# Minibinder mutations against a response regulator receiver domain

The target was a response regulator receiver domain protein from Gammaproteobacteria.

Target sequence: MRVLVVDDHQLFLDGIRHILEKLDKEIQITEANSVEKAIQALEHPQELDLALIDLCMPGMDGIALLQSLRERKLRLPVVVVSGEDNAAKIRSALELGALGFIPKSYGSQQMLDALNGVLEGDIYLPDHIEQQINRLSTRRPPLEAEANLALKTSGITRRQYDVLQLMAQGYSNKQIASTLFLTEHTVKSHVSALFVILGASNSTSCVQNAVTRDILAKSV

Starting minibinder: MLFNALSHAAFLLRLRYPGLRRVADRLQRRLRRIRRRFRRRRRVRRAARRLSPRSAEFVEQAASGEAFASPSPEEIIERLRQVLDELEAAA

Predicted starting complex, target first:
Amino acid sequence: MRVLVVDDHQLFLDGIRHILEKLDKEIQITEANSVEKAIQALEHPQELDLALIDLCMPGMDGIALLQSLRERKLRLPVVVVSGEDNAAKIRSALELGALGFIPKSYGSQQMLDALNGVLEGDIYLPDHIEQQINRLSTRRPPLEAEANLALKTSGITRRQYDVLQLMAQGYSNKQIASTLFLTEHTVKSHVSALFVILGASNSTSCVQNAVTRDILAKSV
Amino acid sequence: MLFNALSHAAFLLRLRYPGLRRVADRLQRRLRRIRRRFRRRRRVRRAARRLSPRSAEFVEQAASGEAFASPSPEEIIERLRQVLDELEAAA
């Protein structure tokens, strides 16, 4: 069995290797401690049986990596791991195709049981996280923007659209980063891309141009 | 892959429509029972190739995360049941 583990914390990589060796004696583990190494390992995803992806890595969180896999229509089973229990971020990962969320606080046996469940075809999610996610789902609008033709033809990614919506609400880059579980550097990169796509030099004109092009709904 | 995609579709049904939790849970339990009858990956792949065109399309949509880009939760439930019916017949 071939497993990719994406995490920038060496102690976690060392610990999870030990757990994964209990899962399968002939396991082949590829470790990626950076986004670049994760992208390289995912050039041949058909050779992988499972990926464990940290939701929070410097420079890019696991949400962006999941988005890339979905856009490439890759059928790699992905389980997200995190030291954070932010329900909105976990919901986003699950909606993007993640088959589970495992807290890094889990002991070896809990981790092994969760991974076995996912490999058997189950979704793994701690009960208290699911309860928190259910509260959010009554407040989260549907992904109606995916049907927007102007958005689809704009070259704006779904993540960039999330940034654009918060920008339209007056959020700072720091607040956007906190809300979307991105680094501030990643948000700045998305903002720069939006400025290019929408022909803007500041947030105000970026939002105005998005409304003019029917990418955003006006007066909200 | 097949069973993960179907399990994920049933889970998304539950996540987006909390009032359908019992239906989604029943679908997931049925999927687990069917999964147990397919011990080998080769048999899973053979069963996947023998799905009707409509069921194969739904599995592809579920695997790509597009199962909920289309219509009502009632249609998603009906399509999931159809795939499970076909897999049980193949087991």
């Amino acid at each position: 069995m071939r497993v990719l583990v994406v995490d920038d914390h060496q102690l976690f990589l060392d610990g999870i290797r030990h757990i994964l060796e209990k899962l399968d004696k002939e396991i082949q583990i590829t470790e990626a401690n950076s986004v670049e190494k994760a992208i390289q390992a995912l050039e041949h995803p058909q050779e992988l049986d499972l990926a464990l992806i940290d939701l929070c890595m410097p420079g890019m969180d696991g949400i962006a990596l999941l988005q890339s896999l979905r856009e490439r229509k890759l059928r790699l089973p992905v389980v997200v791991v995190s030291g954070e229990d932010n329900a909105a971020k976990i919901r986003s990962a699950l909606e993007l195709g993640a088959l589970g969320f495992i807290p890094k606080s889990y002991g070896s046996q809990q981790m092994l049981d969760a991974l076995n469940g996912v490999l058997e075809g189950d979704i793994y999610l701690p009960d208290h996280i699911e309860q928190q996610i259910n509260r959010l789902s009554t407040r989260r609008p549907p992904l109606e923007a995916e049907a927007n033709l102007a958005l689809k033809t704009s070259g704006i990614t779904r993540r960039q659209y999330d940034v654009l919506q918060l920008m339209a609400q007056g959020y700072s880059n720091k607040q956007i980063a906190s809300t979307l579980f991105l680094t501030e550097h990643t948000v700045k990169s998305h903002v720069s891309a939006l400025f290019v796509i929408l022909g803007a030099s500041n947030s105000t004109s970026c939002v105005q141009n998005a409304v003019t092009r029917d990418i955003l709904a006006k007066s909200v | 892959m097949l069973f993960n995609a179907l399990s994920h579709a049933a889970f998304l049904l539950r996540l987006r429509y909390p009032g359908l939790r019992r239906v989604a849970d029943r679908l997931q339990r049925r999927l687990r029972r069917i999964r147990r009858r397919f011990r080998r990956r080769r048999r899973v792949r053979r069963a996947a190739r023998r799905l009707s065109p409509r069921s194969a399309e739904f599995v592809e949509q579920a695997a790509s995360g597009e199962a909920f880009a289309s219509p009502s939760p009632e249609e998603i439930i009906e399509r999931l049941r159809q795939v499970l019916d076909e897999l049980e017949a193949a087991a």

All structures and effects on binding were computed, not measured.

## S7K/L15G/R41V

This candidate was predicted to bind far more weakly than the starting design, the initial reference. It could not be placed reliably on the target. Binder Ser7 had hydrogen-bonded to the backbone of target Gly121, and binder Leu15 had packed against target Arg91 and Ile133, while binder Arg41 had no lasting partner. A long lysine may have crowded the first site, and glycine may have loosened helix 1.

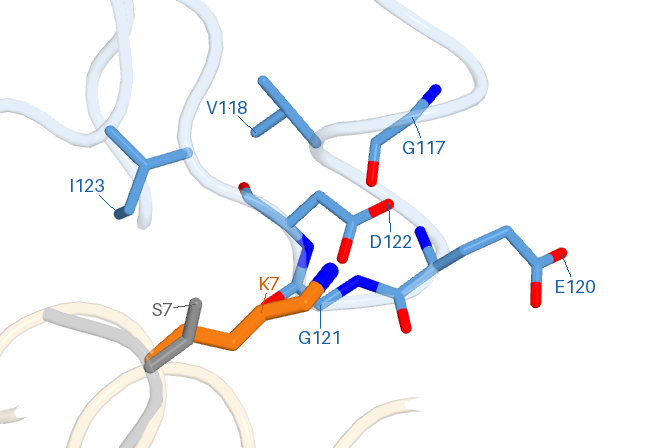
S7K overlaid on the reference pose near target Glu120, Gly121 and Asp122, with the old side chain gray, the new one orange and target residues blue. These views use one predicted model apiece and draw its polar contacts as dashes; the text goes by what most predictions agree on, which may be fewer bonds.

## R16A/R21Y

Predicted affinity fell. Binder Arg16 had only grazed target Arg91 and Glu95, and binder Arg21 target Glu130 and Asn134. Neither replacement held a contact, the pose shifted, and binder Phe11 left target Ile123. The arginines may have helped orient the binder through attraction to the glutamates.

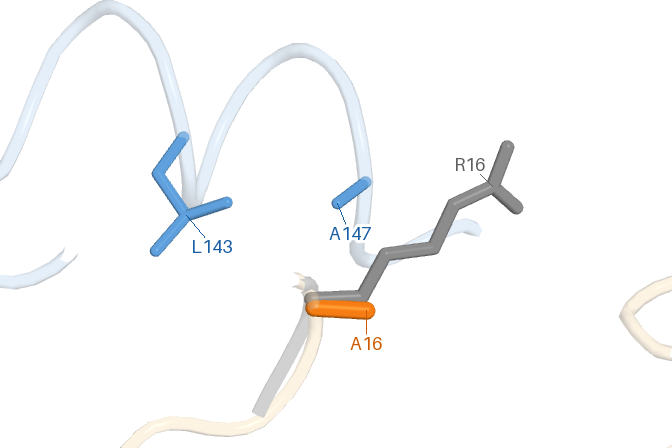
R16A near target Leu143 and Ala147, with the reference binder overlaid on the new pose.

## R16M/E60L

The pair gave a poorer predicted binder with an uncertain pose. Leucine could not reproduce the salt bridge from binder Glu60 to target Arg75, and methionine removed the binder's charge near target Glu95. Either loss could have mattered.

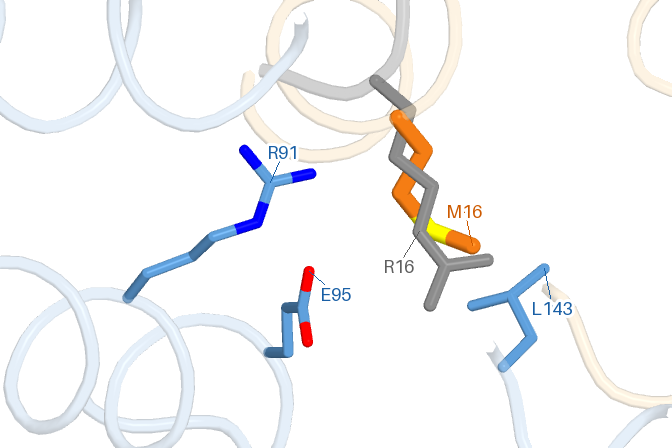
R16M with target Arg91, Glu95 and Leu143.

## F11D/R32P/R35Y/E60L

The modelled interface deteriorated sharply, leaving no dependable pose. Binder Phe11 had rested on target Leu94, Ile123 and Leu125, a hydrophobic patch ill suited to aspartate. Binder Arg32, Arg35 and Glu60 had made polar contacts with target Asp122, the Glu120 backbone and Arg75, respectively. Proline could also have disrupted helix 2, so no single cause stood out.

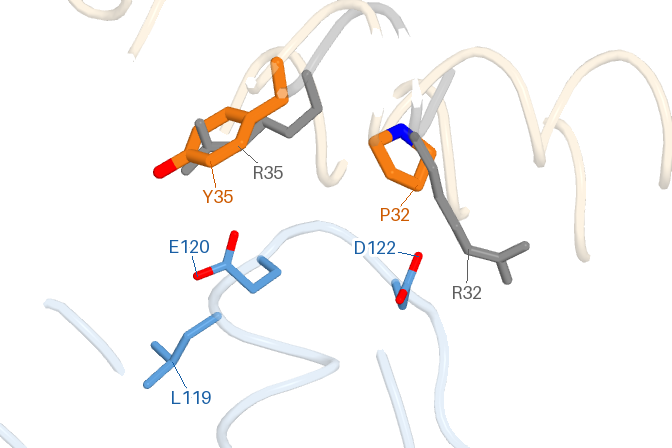
R35Y and R32P overlaid on the reference pose near target Leu119, Glu120 and Asp122.

## F3Y/F11Y

Predicted affinity was essentially unchanged. Binder Tyr3, like the phenylalanine before it, only brushed the target near Gly121. Binder Tyr11 kept target Leu94 and Ile123 but lost Leu125, while the backbone of binder Leu15 gained a hydrogen bond to target Ser137. Both added hydroxyls appeared tolerable.

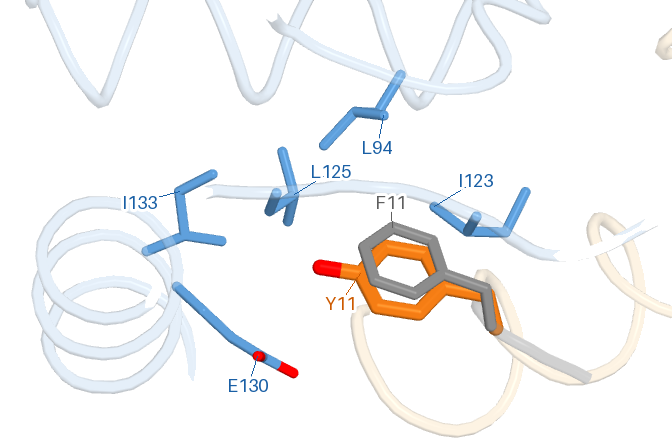
F11Y with target Leu94, Ile123 and Leu125.

## M1Y/E60D

This candidate was expected to be a weaker binder. Tyr1, at the binder's tip, kept methionine's contact with target Pro77 and added Arg75. Binder Asp60 preserved the salt bridge to that arginine, but binder Ala63 no longer packed against it. These small rearrangements did not clearly explain the decline.

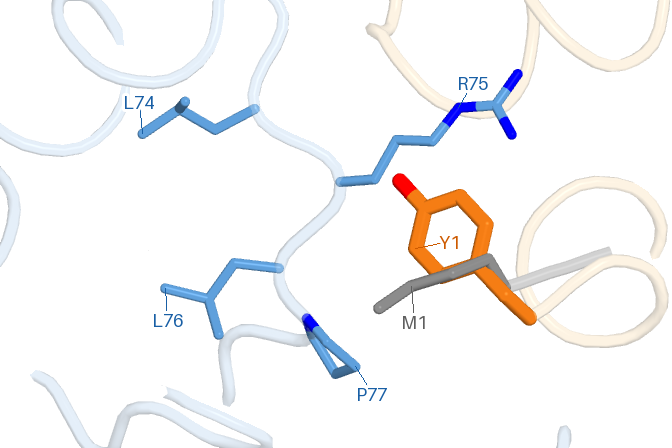
M1Y beside target Arg75 and Pro77.

## R32Y/S64M/E66N

The modelled interface held about level. Binder Tyr32 gave up the salt bridge to target Asp122, although binder Asn4 gained a hydrogen bond to that residue's backbone. Binder Met64 packed against target Lys73, and binder Asn66 hydrogen-bonded to target Arg70, where the original residues had made only glancing contacts. Binder Gly65 lost its own bond to that arginine. Gains and losses may have cancelled.

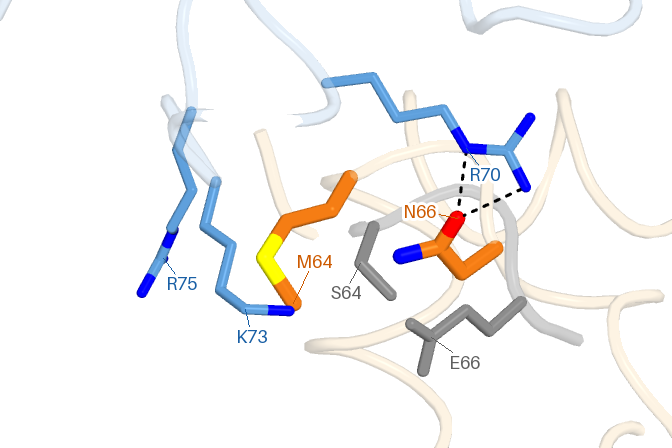
S64M and E66N with target Arg70, Lys73 and Arg75.

## E60D/A69E

Predicted affinity rose, and this candidate became the reference. Binder Asp60 stayed paired with target Arg75. In helix 5, binder Glu69 formed a salt bridge with target Arg70, where alanine had had no partner, and binder Arg16 gained one with target Glu95. Since E60D had also appeared in a poorer candidate, the extra acid beside this basic surface was the likelier contributor.

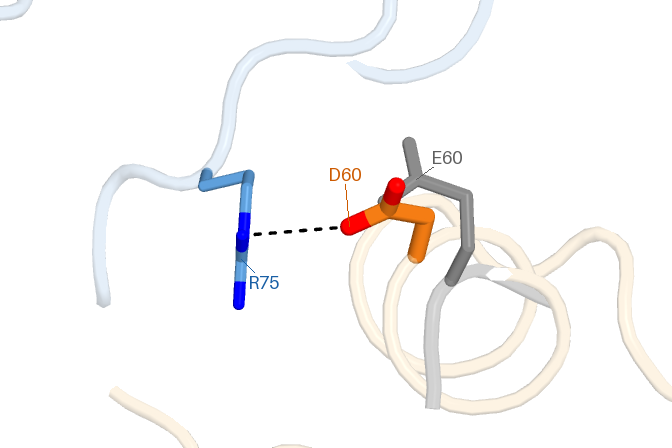
E60D beside target Arg75.

## F11V/L12M/S64Y

The binder was predicted to bind more tightly, and all three mutations were carried forward. Its smaller Val11 retained only target Ile123, but its Met12 reached Leu94 as well as Glu95, covering some of the surface phenylalanine had vacated.

At the end of helix 4, binder Ser64 had packed only on target Lys73. Tyrosine lay along target Lys73, Leu74 and Arg75, hydrogen-bonding to the lysine backbone and to the arginine. Its ring and hydroxyl plausibly suited these long, partly aliphatic side chains. Elsewhere, binder Asn4 gained bonds to the target's Gly121 and Asp122 backbone, while binder Ser7 lost its bond to Gly121.

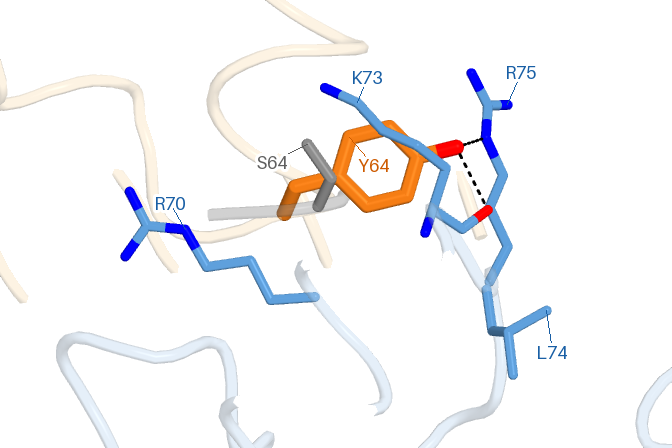
S64Y with target Lys73, Leu74 and Arg75.

## S7A/I76V

The result was a better predicted binder and the next reference. Binder Ser7 had by then only skimmed the target's Gly121–Ile123 loop, whereas alanine packed against Asp122. A small, helix-favoring residue may have fitted better once the hydroxyl had lost its partner. Binder position 76, in helix 6, made no steady target contact with either side chain, and binder Leu15 slipped off target Leu125.

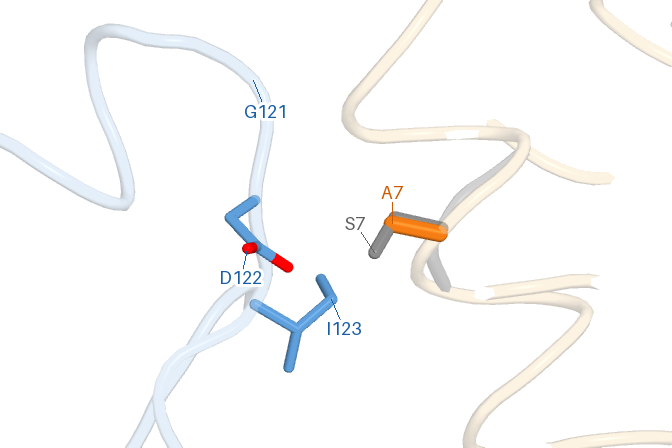
S7A against target Gly121, Asp122 and Ile123.

## A7F/L15M

Predicted affinity fell steeply. Binder Phe7 packed on target Gly121 instead of Asp122, and binder residue 15 moved from target Glu130 to Ile133. Binder Phe3 lost its packing on target Gly121, and binder Asn4 lost hydrogen bonds to the Val118 and Gly121 backbone. The bulky ring may have pushed the start of helix 1 off the loop.

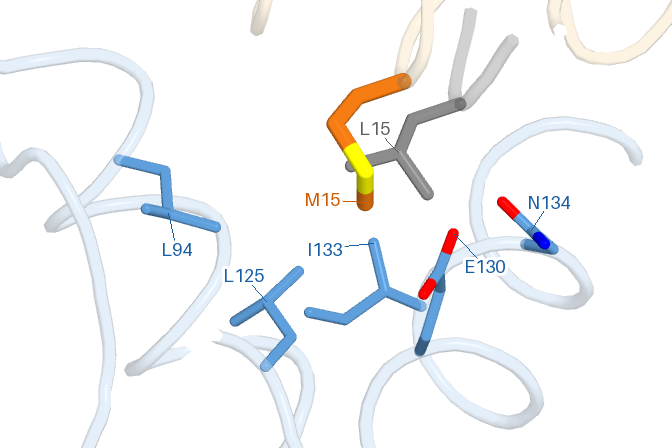
L15M near target Leu125, Glu130 and Ile133.

## F3L/R35Y

This pair was expected to be a much weaker binder. Binder Leu3 still packed on target Gly121. Binder Arg35 had hydrogen-bonded to the backbone of target Glu120 and formed a salt bridge with Asp122, but tyrosine merely packed on Glu120. Losing a positive charge at this acidic loop probably hurt, despite new hydrogen bonds from binder Asn4 and Arg41.

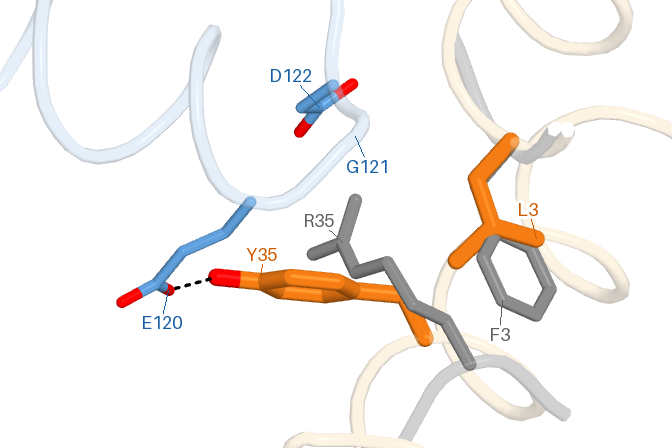
R35Y and F3L with target Glu120, Gly121 and Asp122.

## M1V/F3L

The modelled interface deteriorated greatly. Binder Val1 touched target Arg75 instead of Pro77, while binder Leu3 kept phenylalanine's contact with target Gly121. The contacts explained little, but F3L had now appeared in two much poorer candidates, suggesting that a flat ring suited the exposed glycine backbone better.

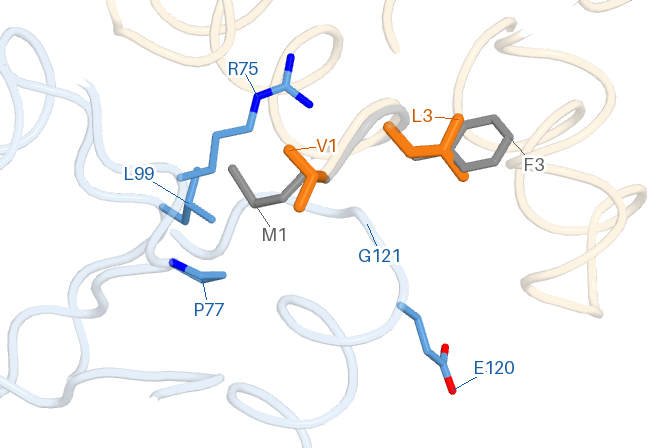
M1V and F3L near target Arg75, Pro77 and Gly121.

## F3Q/N4Y/R32H/Y64V

The candidate was predicted to bind much more weakly. Binder Gln3 and His32 barely reached the target, giving up the packing on Gly121 and the salt bridge to Asp122. Binder Tyr4 packed more widely than asparagine and bonded to the backbone of target Val118 and Leu119, but lost the bonds to Gly121 and Asp122. Binder Val64 kept only packing on target Lys73. The damage could not be assigned to one mutation.

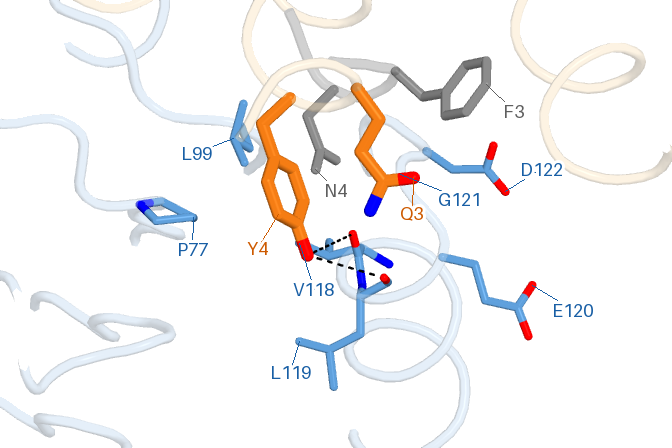
N4Y and F3Q with target Pro77, Leu99, Val118 and Gly121.

## D60E/A63I/P71F/E74A

The modelled interface improved, and this candidate replaced the reference. The longer binder Glu60 kept the salt bridge to target Arg75 and also packed on Phe181. Binder Ile63 and Phe71, at previously unengaged positions, just grazed target Arg75 and Thr186, respectively, while position 74 stayed out of contact. The unmutated binder Glu57 gained packing and hydrogen bonds with target Thr183, so the benefit may have come from helix 4 engaging an additional surface.

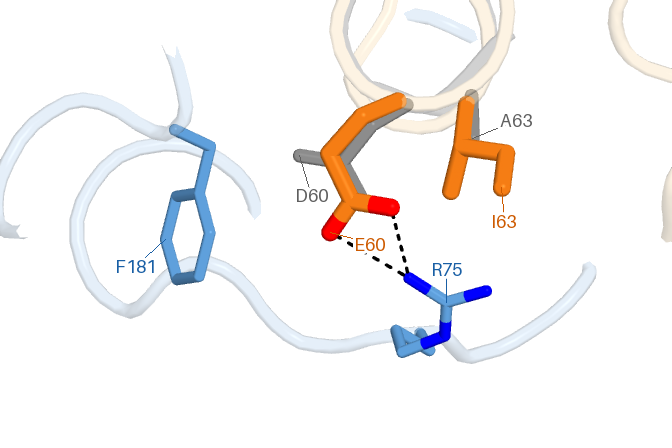
D60E and A63I near target Arg75 and Phe181, with the previous reference overlaid on the new pose.

## R40S/V83T

Predicted affinity hardly moved, and the reference was retained. Neither binder position, one in a loop and one in helix 6, held a target contact before or after. Binder Gln61 lost a hydrogen bond to the backbone of target Leu180 at no evident cost.

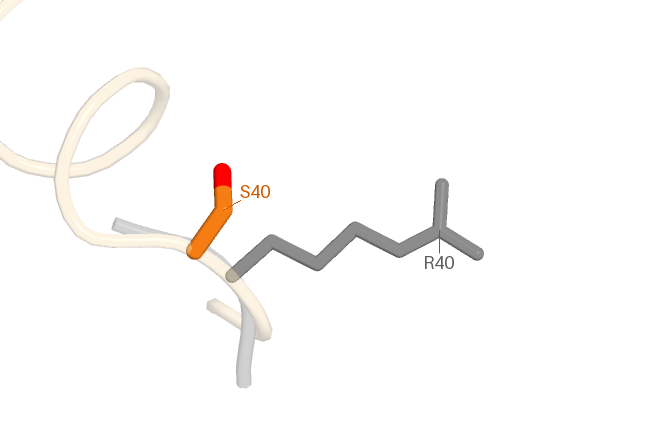
R40S, with no target residue close enough to be drawn.

## Final design

The best design overall carried S7A/F11V/L12M/A63I/S64Y/A69E/P71F/E74A/I76V, with position 60 back at glutamate. It was a far better predicted binder than the starting design, and its interface was modelled with confidence.

Final sequence: MLFNALAHAAVMLRLRYPGLRRVADRLQRRLRRIRRRFRRRRRVRRAARRLSPRSAEFVEQAIYGEAFESFSPAEVIERLRQVLDELEAAA

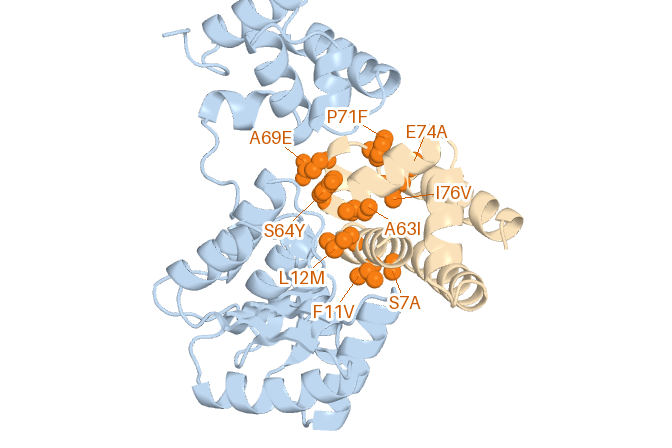
The final complex, with the target pale blue, the binder pale orange and side chains that differ from the start as orange spheres.

## What the predictions favored

Along the target's Val118–Ile123 stretch, the predictions favored an aromatic residue at binder position 3, asparagine at 4 for backbone hydrogen bonds, and a small residue at 7. Binder His8, Val11 and Met12 covered the patch around target Leu94, Leu99 and Ile123, and position 11 did not need a ring. Binder arginines complemented the surrounding acids: Arg14 and Arg21 at Glu130, Arg16 at Glu95, and Arg35 and the more dispensable Arg32 at Asp122.

The target's basic surface favored acids and a tyrosine. Binder Glu60 paired with target Arg75, and binder Tyr64 packed on Lys73, Arg75 and Phe181. Binder Glu66 bridged to target Arg70, Lys73 and Arg159, while binder Glu69 ended up against Arg158. Binder Glu57 and Gln61 supplied hydrogen bonds along target Leu180–Thr186.

Most mutations were tested in combination, so the warnings are inferences. The predictions argued against bulk at binder position 7, aspartate at 11, leucine or glutamine at 3, replacing Leu15, and removing the charge at 16, 35 or 60.